Designing a minibinder against a cyanobacterial DUF4367 protein

The target is a DUF4367 domain-containing protein from Cyanophyceae. Its binding site combines a helix near the amino terminus with strands and loops that present aromatic side chains.

Target sequence: MRSKLSSTIALSALSFALSLSISSFTIRSASADVGLPVNQVTQALQRVRVPLLIPERLPFSGEDKIYWQTTVEPKGYSIAFVYEPDCKGTYCYLGSFSAEQGGNIERGSNGELVEGVTLAKGKKAQYRLFRGAYHTAFLSWKERGVLYKVTIKNGSKEQVIQIANSAINGGFRR

The starting binder is a three-helix protein of 80 residues: MNEEEVKKFLENLEKKAKEAMEEGEKKLEEGKLTDEELSEVMLEDEVLSYAEYAFKKGATIEQVKEEVAKVREEVKKRLQ

Predicted complex (target, then binder):
Amino acid sequence: MRSKLSSTIALSALSFALSLSISSFTIRSASADVGLPVNQVTQALQRVRVPLLIPERLPFSGEDKIYWQTTVEPKGYSIAFVYEPDCKGTYCYLGSFSAEQGGNIERGSNGELVEGVTLAKGKKAQYRLFRGAYHTAFLSWKERGVLYKVTIKNGSKEQVIQIANSAINGGFRR
Amino acid sequence: MNEEEVKKFLENLEKKAKEAMEEGEKKLEEGKLTDEELSEVMLEDEVLSYAEYAFKKGATIEQVKEEVAKVREEVKKRLQ
């Protein structure tokens, strides 16, 4: 229970995308495929106890170098996508892919857009857009008792779907 | 570069971000956290993260102070 509450706020804080004009470094391109090094990511996550999905293709700008950071937890894992290799805050944070055993699809809060979508291989997911200090796109689905979630700072519905489908189409890595 | 002034500025932002996060977590545990309050937590964390990044990239303290003030005012207007 403690980790759920901390993870909720931490994920929201880490998924900061400044929706303000001063965060005009929004670099979104539908043409860029950033490849995650699947073997290296799998090795970093080898202690994970849940079925491992990795989104090996990311629909971000091809001119920006994207780095990844992993976190392993007792109930799952997270892969953060960042613009700096030593990113510690939200300004350099782009998004994440996470898994939590026993997690539940969140109810939208007041004013959030919530929509059901169909992913690759017929999987049913929930898209959610949080509008706060900045906008955050979420896509989540459950499989084998695990909640998988894509989070993109200032992201679009199309981006979170593409990332989710990349992970699903790649299949479980363990 | 005025390293002592930068250090004090960052320490102030760190304090604000910590206080906002602690209050947000308390309200979340009590089921009282509103979207507006969550946005305030998000704002303070983003402002700190921006300042750290900007100083790393060589921004002056005056540039950072001006930008932080603009961001806070814009978000305050949006949340009201």

All structures and binding effects described here are computed predictions, and none has been measured.

The binder's second helix supplies most of the starting interface, running from target Phe130 and Tyr134 to the target loop containing Thr90 and Tyr91. Its first helix meets target Leu5 and Ile9, and its third reaches target Ala133. Each mutant is made from the best design so far and compared with it. Every swap is in the binder.

1. Our model suggests that Asp35Tyr/Lys57Ile/Arg78Ser greatly hinders recognition of the target. Binder Asp35 originally hydrogen-bonds to target Ser109 and rests against Phe130, while binder Arg78 bonds to the backbone of target Ala133. Lys57 has no stable contact. The mutant cannot be placed reliably on the target. Lost hydrogen bonds may contribute, but the three swaps cannot be judged separately.

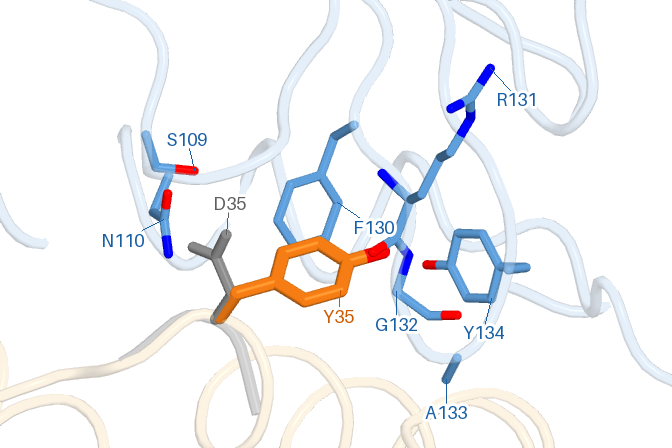
Asp35Tyr overlaid on the earlier pose, with the old side chain gray, the new one orange and target residues, including Ser109 and Phe130, blue. Each close-up shows one of several predicted models, with close polar atoms joined by dashes; the text counts only contacts that most of the models share.

2. The Leu38Val/Asp45Gln mutant is predicted to lose much of its affinity. In the starting second helix, Leu38 lies against target Phe130, and Asp45 grazes target Ala13 and Thr90. One swap shortens a hydrophobic side chain and the other removes a charge, but no dependable complex emerges to show which matters.

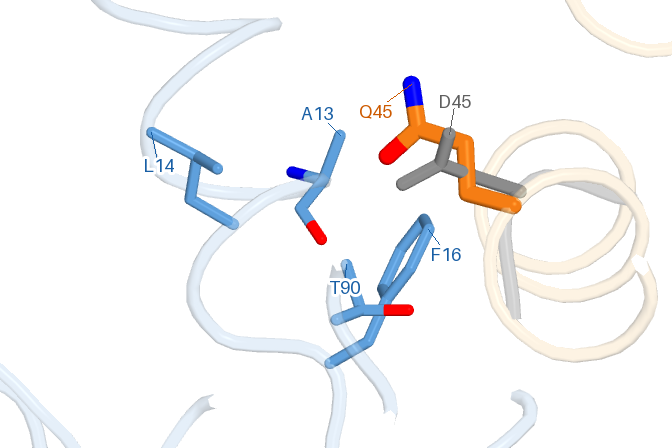
Asp45Gln overlaid on the earlier pose, near target Ala13, Phe16 and Thr90.

3. Introduce Lys57Gln and the result is a steep decline in predicted binding. This second-helix lysine has no lasting partner on the target, yet the mutant lacks a well-defined binding position. The contacts do not explain the loss.

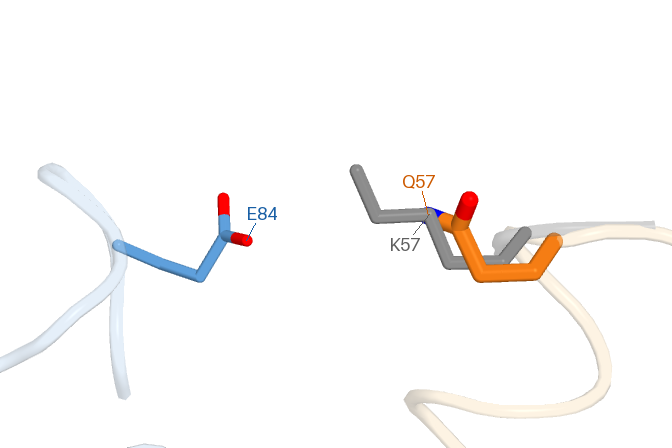
Lys57Gln overlaid on the earlier pose, near target Glu84.

4. With Leu28Trp, the binder is expected to bind far less readily. Leu28, in the first helix, makes a hydrophobic contact with target Leu5, whereas the mutant finds no convincing fit. Tryptophan is also hydrophobic, so its bulky, rigid rings are the likelier problem.

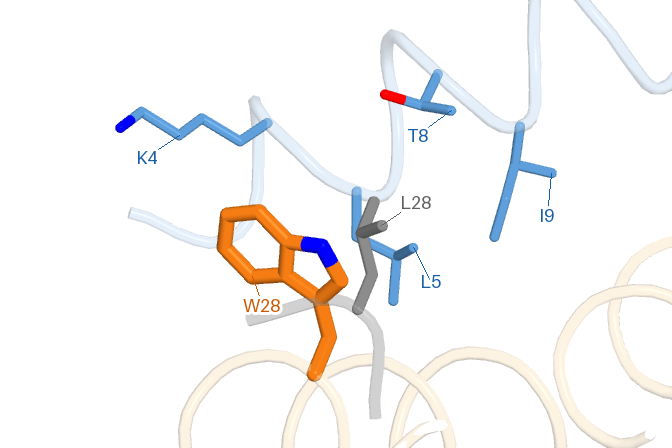
Leu28Trp beside target Lys4, Leu5, Thr8 and Ile9.

5. The computed affinity of Gly24Phe/Tyr50Leu falls sharply. Gly24 in the first helix has no regular contact, while Tyr50 in the second lies against target Tyr91. The mutant's placement is uncertain. A ring in place of glycine could cause crowding, and leucine gives up an aromatic pairing, so either swap could be responsible.

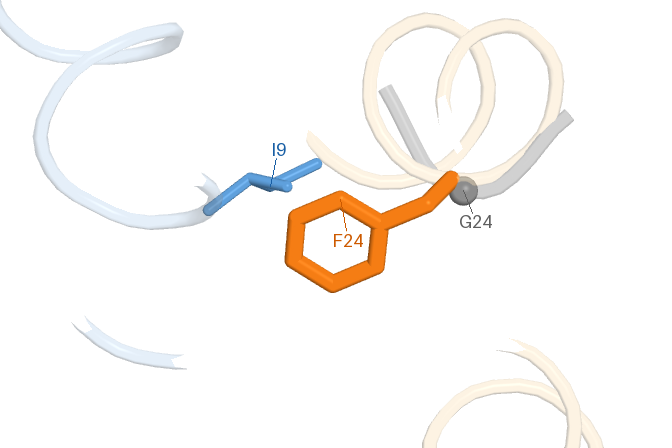
Gly24Phe overlaid on the earlier pose, near target Ile9.

6. Our model suggests that Met21Phe/Glu46Tyr/Lys57Met severely impairs recognition. Binder Met21 originally touches target Ile9. Binder Glu46 sits among target Phe16, Thr90 and Tyr91, with a hydrogen bond to Thr90 and a salt bridge to Lys153. No reliable complex is found for the mutant. Tyrosine cannot preserve the salt bridge, but the mutant also lacks Lys57, whose replacement alone is costly in mutant 3.

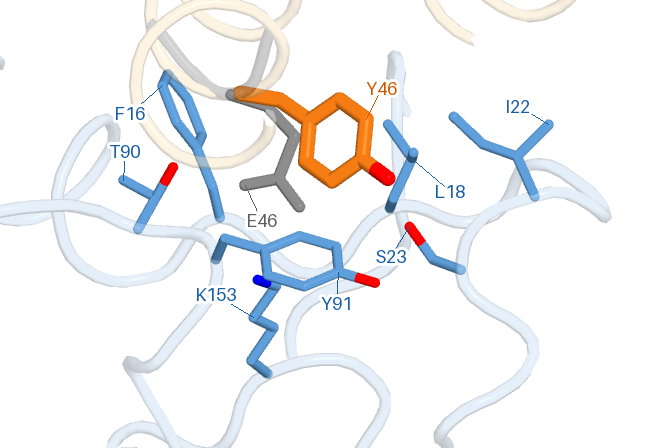
Glu46Tyr overlaid on the earlier pose, near target Phe16, Thr90, Tyr91 and Lys153.

7. The Glu67Tyr mutant is predicted to suffer a large loss of affinity. Glu67, in the third helix, makes no persistent contact, and the mutant has no clear position on the target. Altered surface charge or helix stability might be involved, but the contacts offer no explanation.

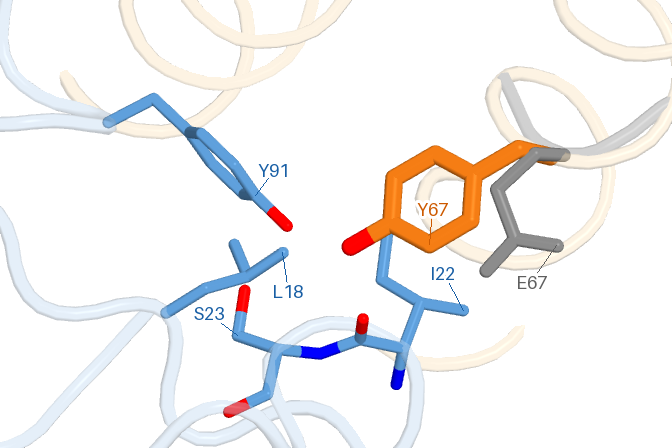
Glu67Tyr overlaid on the earlier pose, with target Leu18, Ile22 and Tyr91.

8. Introduce Ala17Tyr/Asp45Gln and predicted binding improves. Where binder Asp45 only brushes target Ala13 and Thr90, Gln45 settles against target Leu18 and Thr90, and the binder shifts position. A longer, neutral side chain may suit this partly hydrophobic patch. Position 17, in the first helix, has no stable contact before or after, although an indirect effect is possible. Both swaps enter the best design so far.

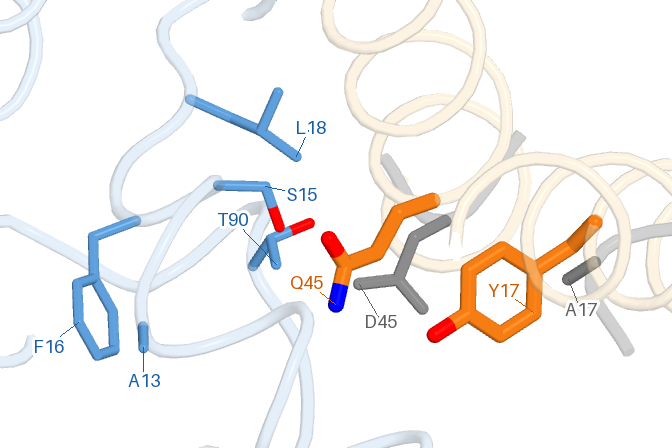
Asp45Gln and Ala17Tyr, with target Ala13, Phe16, Leu18 and Thr90.

9. Carrying Leu38Asn/Val47Met, the binder is expected to bind much less readily. Of these second-helix residues, Leu38 contacts target Phe130 and Val47 has no consistent target partner. The mutant cannot be positioned with confidence. A polar amide is probably a poor neighbour for the phenyl ring, though methionine could also disturb the binder's own packing.

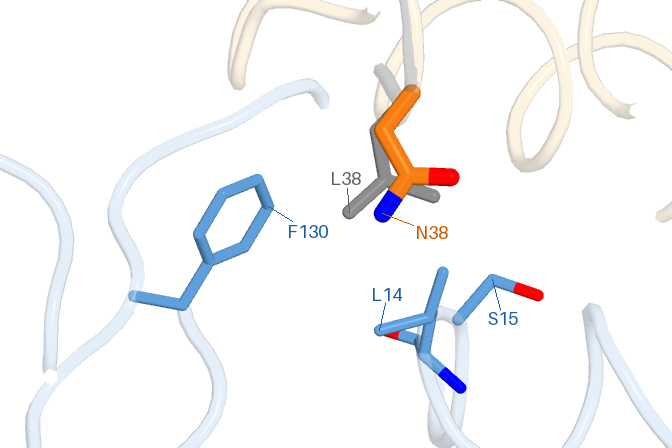
Leu38Asn overlaid on the earlier pose, near target Leu14, Ser15 and Phe130.

10. The computed affinity of the Leu38Val mutant increases. Valine rests against target Phe130 just as leucine does, so the contacts alone do not explain the gain. The comparison with mutant 2 is instructive: it also contains Val38 and Gln45, and differs only in lacking Tyr17. That tyrosine therefore appears to help this combination indirectly. Val38 joins the best design so far.

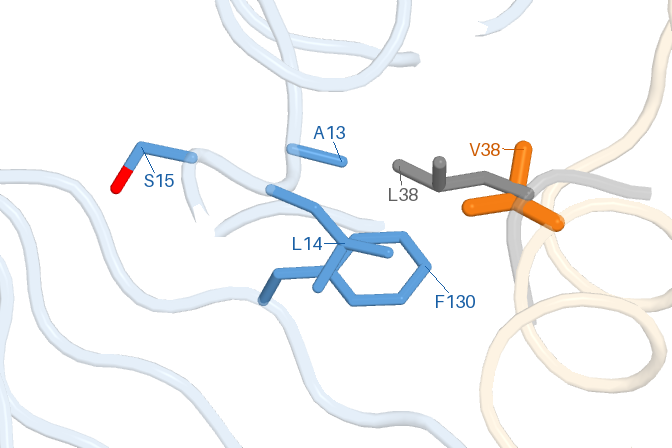
Leu38Val with target Ala13, Leu14, Ser15 and Phe130.

11. Our model suggests that Leu33Asp/Arg78Met strongly hinders recognition. Leu33, in a binder loop, lightly touches target Leu5, and Arg78, in the third helix, hydrogen-bonds to the backbone of target Ala133. The mutant has no dependable bound arrangement. Aspartate brings a charge toward a hydrophobic residue, and methionine's side chain cannot donate the hydrogen bond. Either change may be costly.

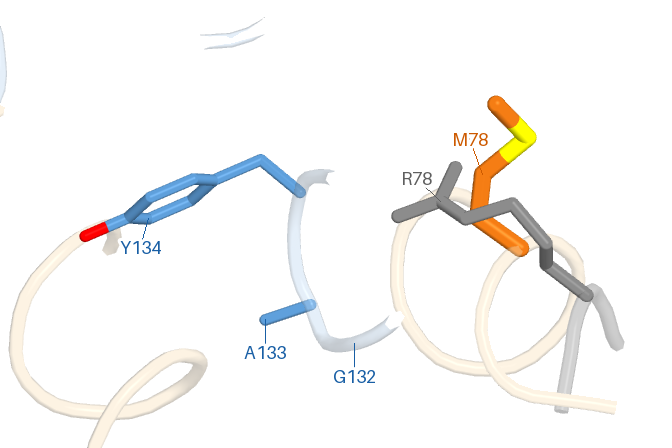
Arg78Met overlaid on the earlier pose, near target Gly132, Ala133 and Tyr134.

12. The Glu25Asn/Ser39Met mutant is predicted to lose a great deal of affinity. In the best design so far, Glu25 hydrogen-bonds to target Ser3 and touches Leu5. Binder Ser39 fits against target Gly132 and bonds to the Ala133 backbone. No clear complex survives the swaps. Asparagine may fall short of its partner, while methionine adds bulk and removes a hydroxyl at a close approach.

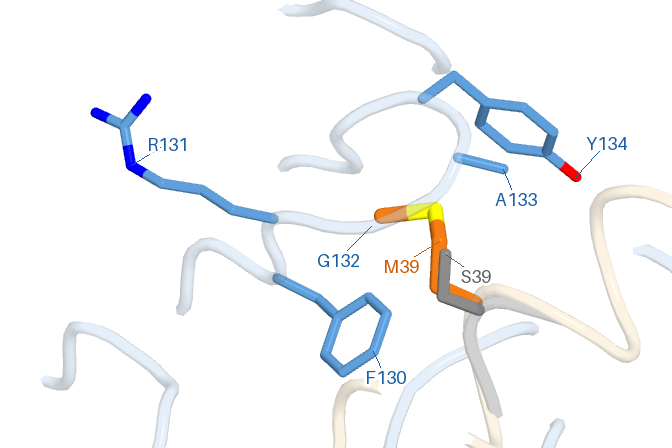
Ser39Met overlaid on the earlier pose, beside target Phe130 through Tyr134.

13. Introduce Ser49Gly and modelled binding declines markedly. Binder Ser49 nestles against target Gly89, Thr90 and Tyr91, hydrogen-bonding to the backbone of the latter two. With glycine, the binding position becomes uncertain. This single swap suggests that the serine hydroxyl anchors the target loop, although glycine may also loosen the second helix.

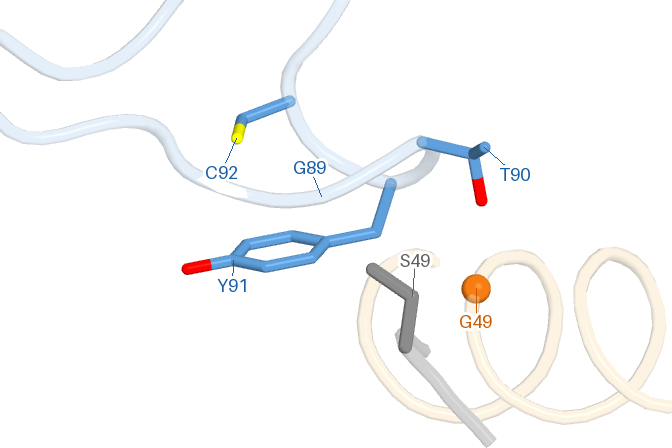
Ser49Gly beside target Gly89, Thr90, Tyr91 and Cys92.

14. With Met42Arg, the binder is expected to engage the target far less readily. Met42, in the middle of the second helix, lies against target Phe130 and Tyr134, whereas the mutant yields no trustworthy fit. Flexible, nonpolar methionine suits these rings, and burying arginine's charge there is probably expensive.

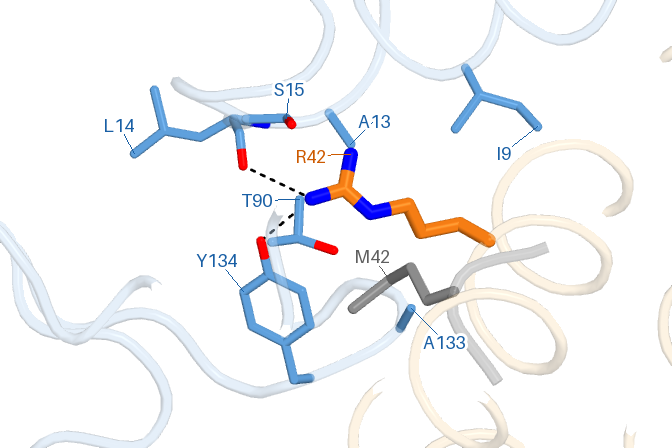
Met42Arg with target Ile9, Thr90, Ala133 and Tyr134.

15. The computed affinity of Gly24Ala/Leu28Glu/Gln63Lys rises. Ala24 packs against target Leu5, which glycine only skims. Glu28 keeps leucine's contact with target Leu5 and adds hydrogen bonds to Ser3 and the backbone of Lys4 and Leu5. This plausibly helps because the first turn of a helix exposes backbone NH groups that suit a carboxylate. Position 63, in the third helix, remains without a stable contact. The binder also shifts, gaining contacts from its Met21, Leu33 and Val38 to target Ile9, Leu5 and Thr8, respectively. No swap can take sole credit, and all three enter the best design so far.

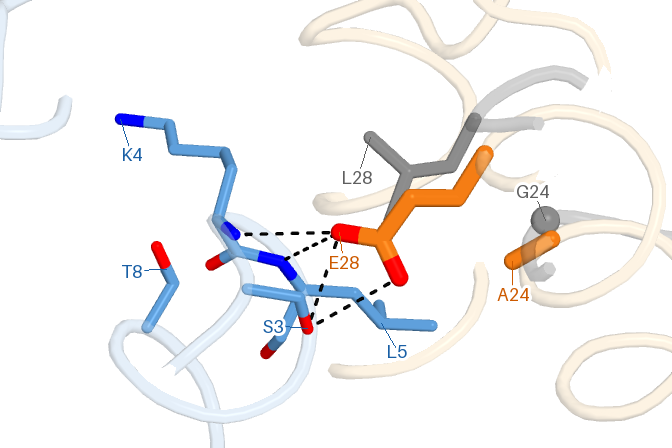
Leu28Glu and Gly24Ala beside target Ser3, Lys4, Leu5 and Thr8.

16. Our model suggests that Ser39Ile/Val41Phe/Tyr50Leu greatly weakens recognition. Beforehand, binder Ser39 bonds to the backbone of target Ala133, Val41 touches target Ile9, and Tyr50 meets target Tyr91. The mutant has no reliable placement. A lost hydroxyl, added bulk and a lost aromatic pairing are all possible causes along the second helix.

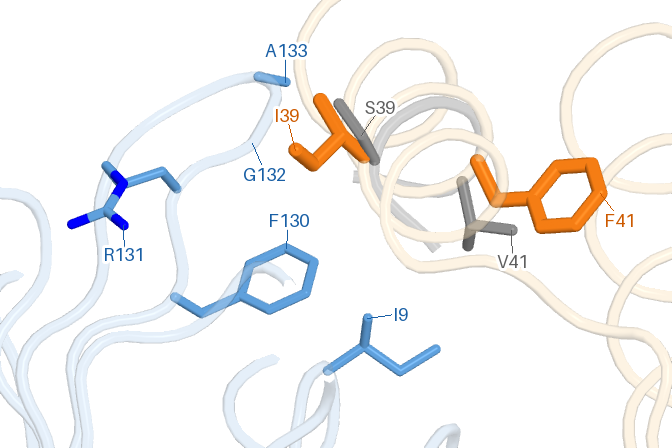
Ser39Ile and Val41Phe overlaid on the earlier pose, near target Ile9, Phe130, Gly132 and Ala133.

The best design overall is mutant 15, which carries Ala17Tyr/Gly24Ala/Leu28Glu/Leu38Val/Asp45Gln/Gln63Lys. It is predicted to bind far better than the starting design, and its interface is modelled with confidence.

Final sequence: MNEEEVKKFLENLEKKYKEAMEEAEKKEEEGKLTDEEVSEVMLEQEVLSYAEYAFKKGATIEKVKEEVAKVREEVKKRLQ

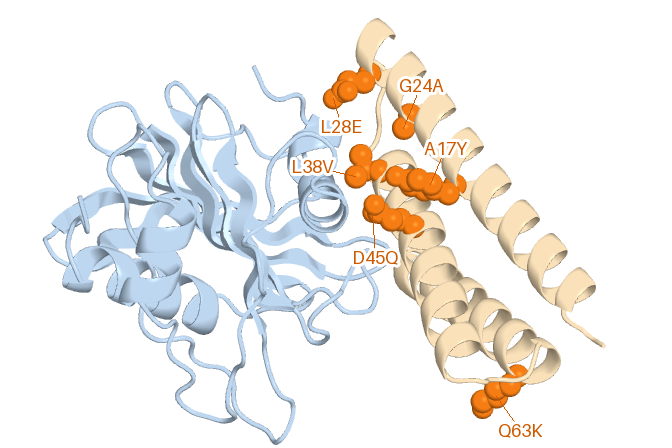
The whole final complex, with the target pale blue, the binder pale orange and side chains that differ from the start as orange spheres.

For this target, the predictions favor a second helix that combines nonpolar packing with short hydrogen bonds to loop backbones. Single swaps support valine at binder position 38 against target Phe130, methionine at 42 against Phe130 and Tyr134, and serine at 49 against the Thr90 and Tyr91 backbone. Neutral Gln45 also belongs to the favored combination, ending up hydrogen-bonded to target Ser12. Binder Asp35, Ser39, Glu46 and Arg78 supply polar links to target Ser109, Ala133, Lys153 and the Gly132 loop, respectively, while binder Val41 and Tyr50 cover target Ile9 and Tyr91. These appear worth keeping, although each is tested only alongside other swaps.

At the target's amino-terminal helix, the predictions favor a small alanine at binder position 24 and a hydrogen-bonding glutamate at 28, with hydrophobic Met21 and Leu33 around target Leu5. They disfavor tryptophan at 28, arginine at 42 and glycine at 49. They also favor retaining binder Tyr17, Lys57 and Glu67, so a residue without a steady target contact should not be assumed free to change.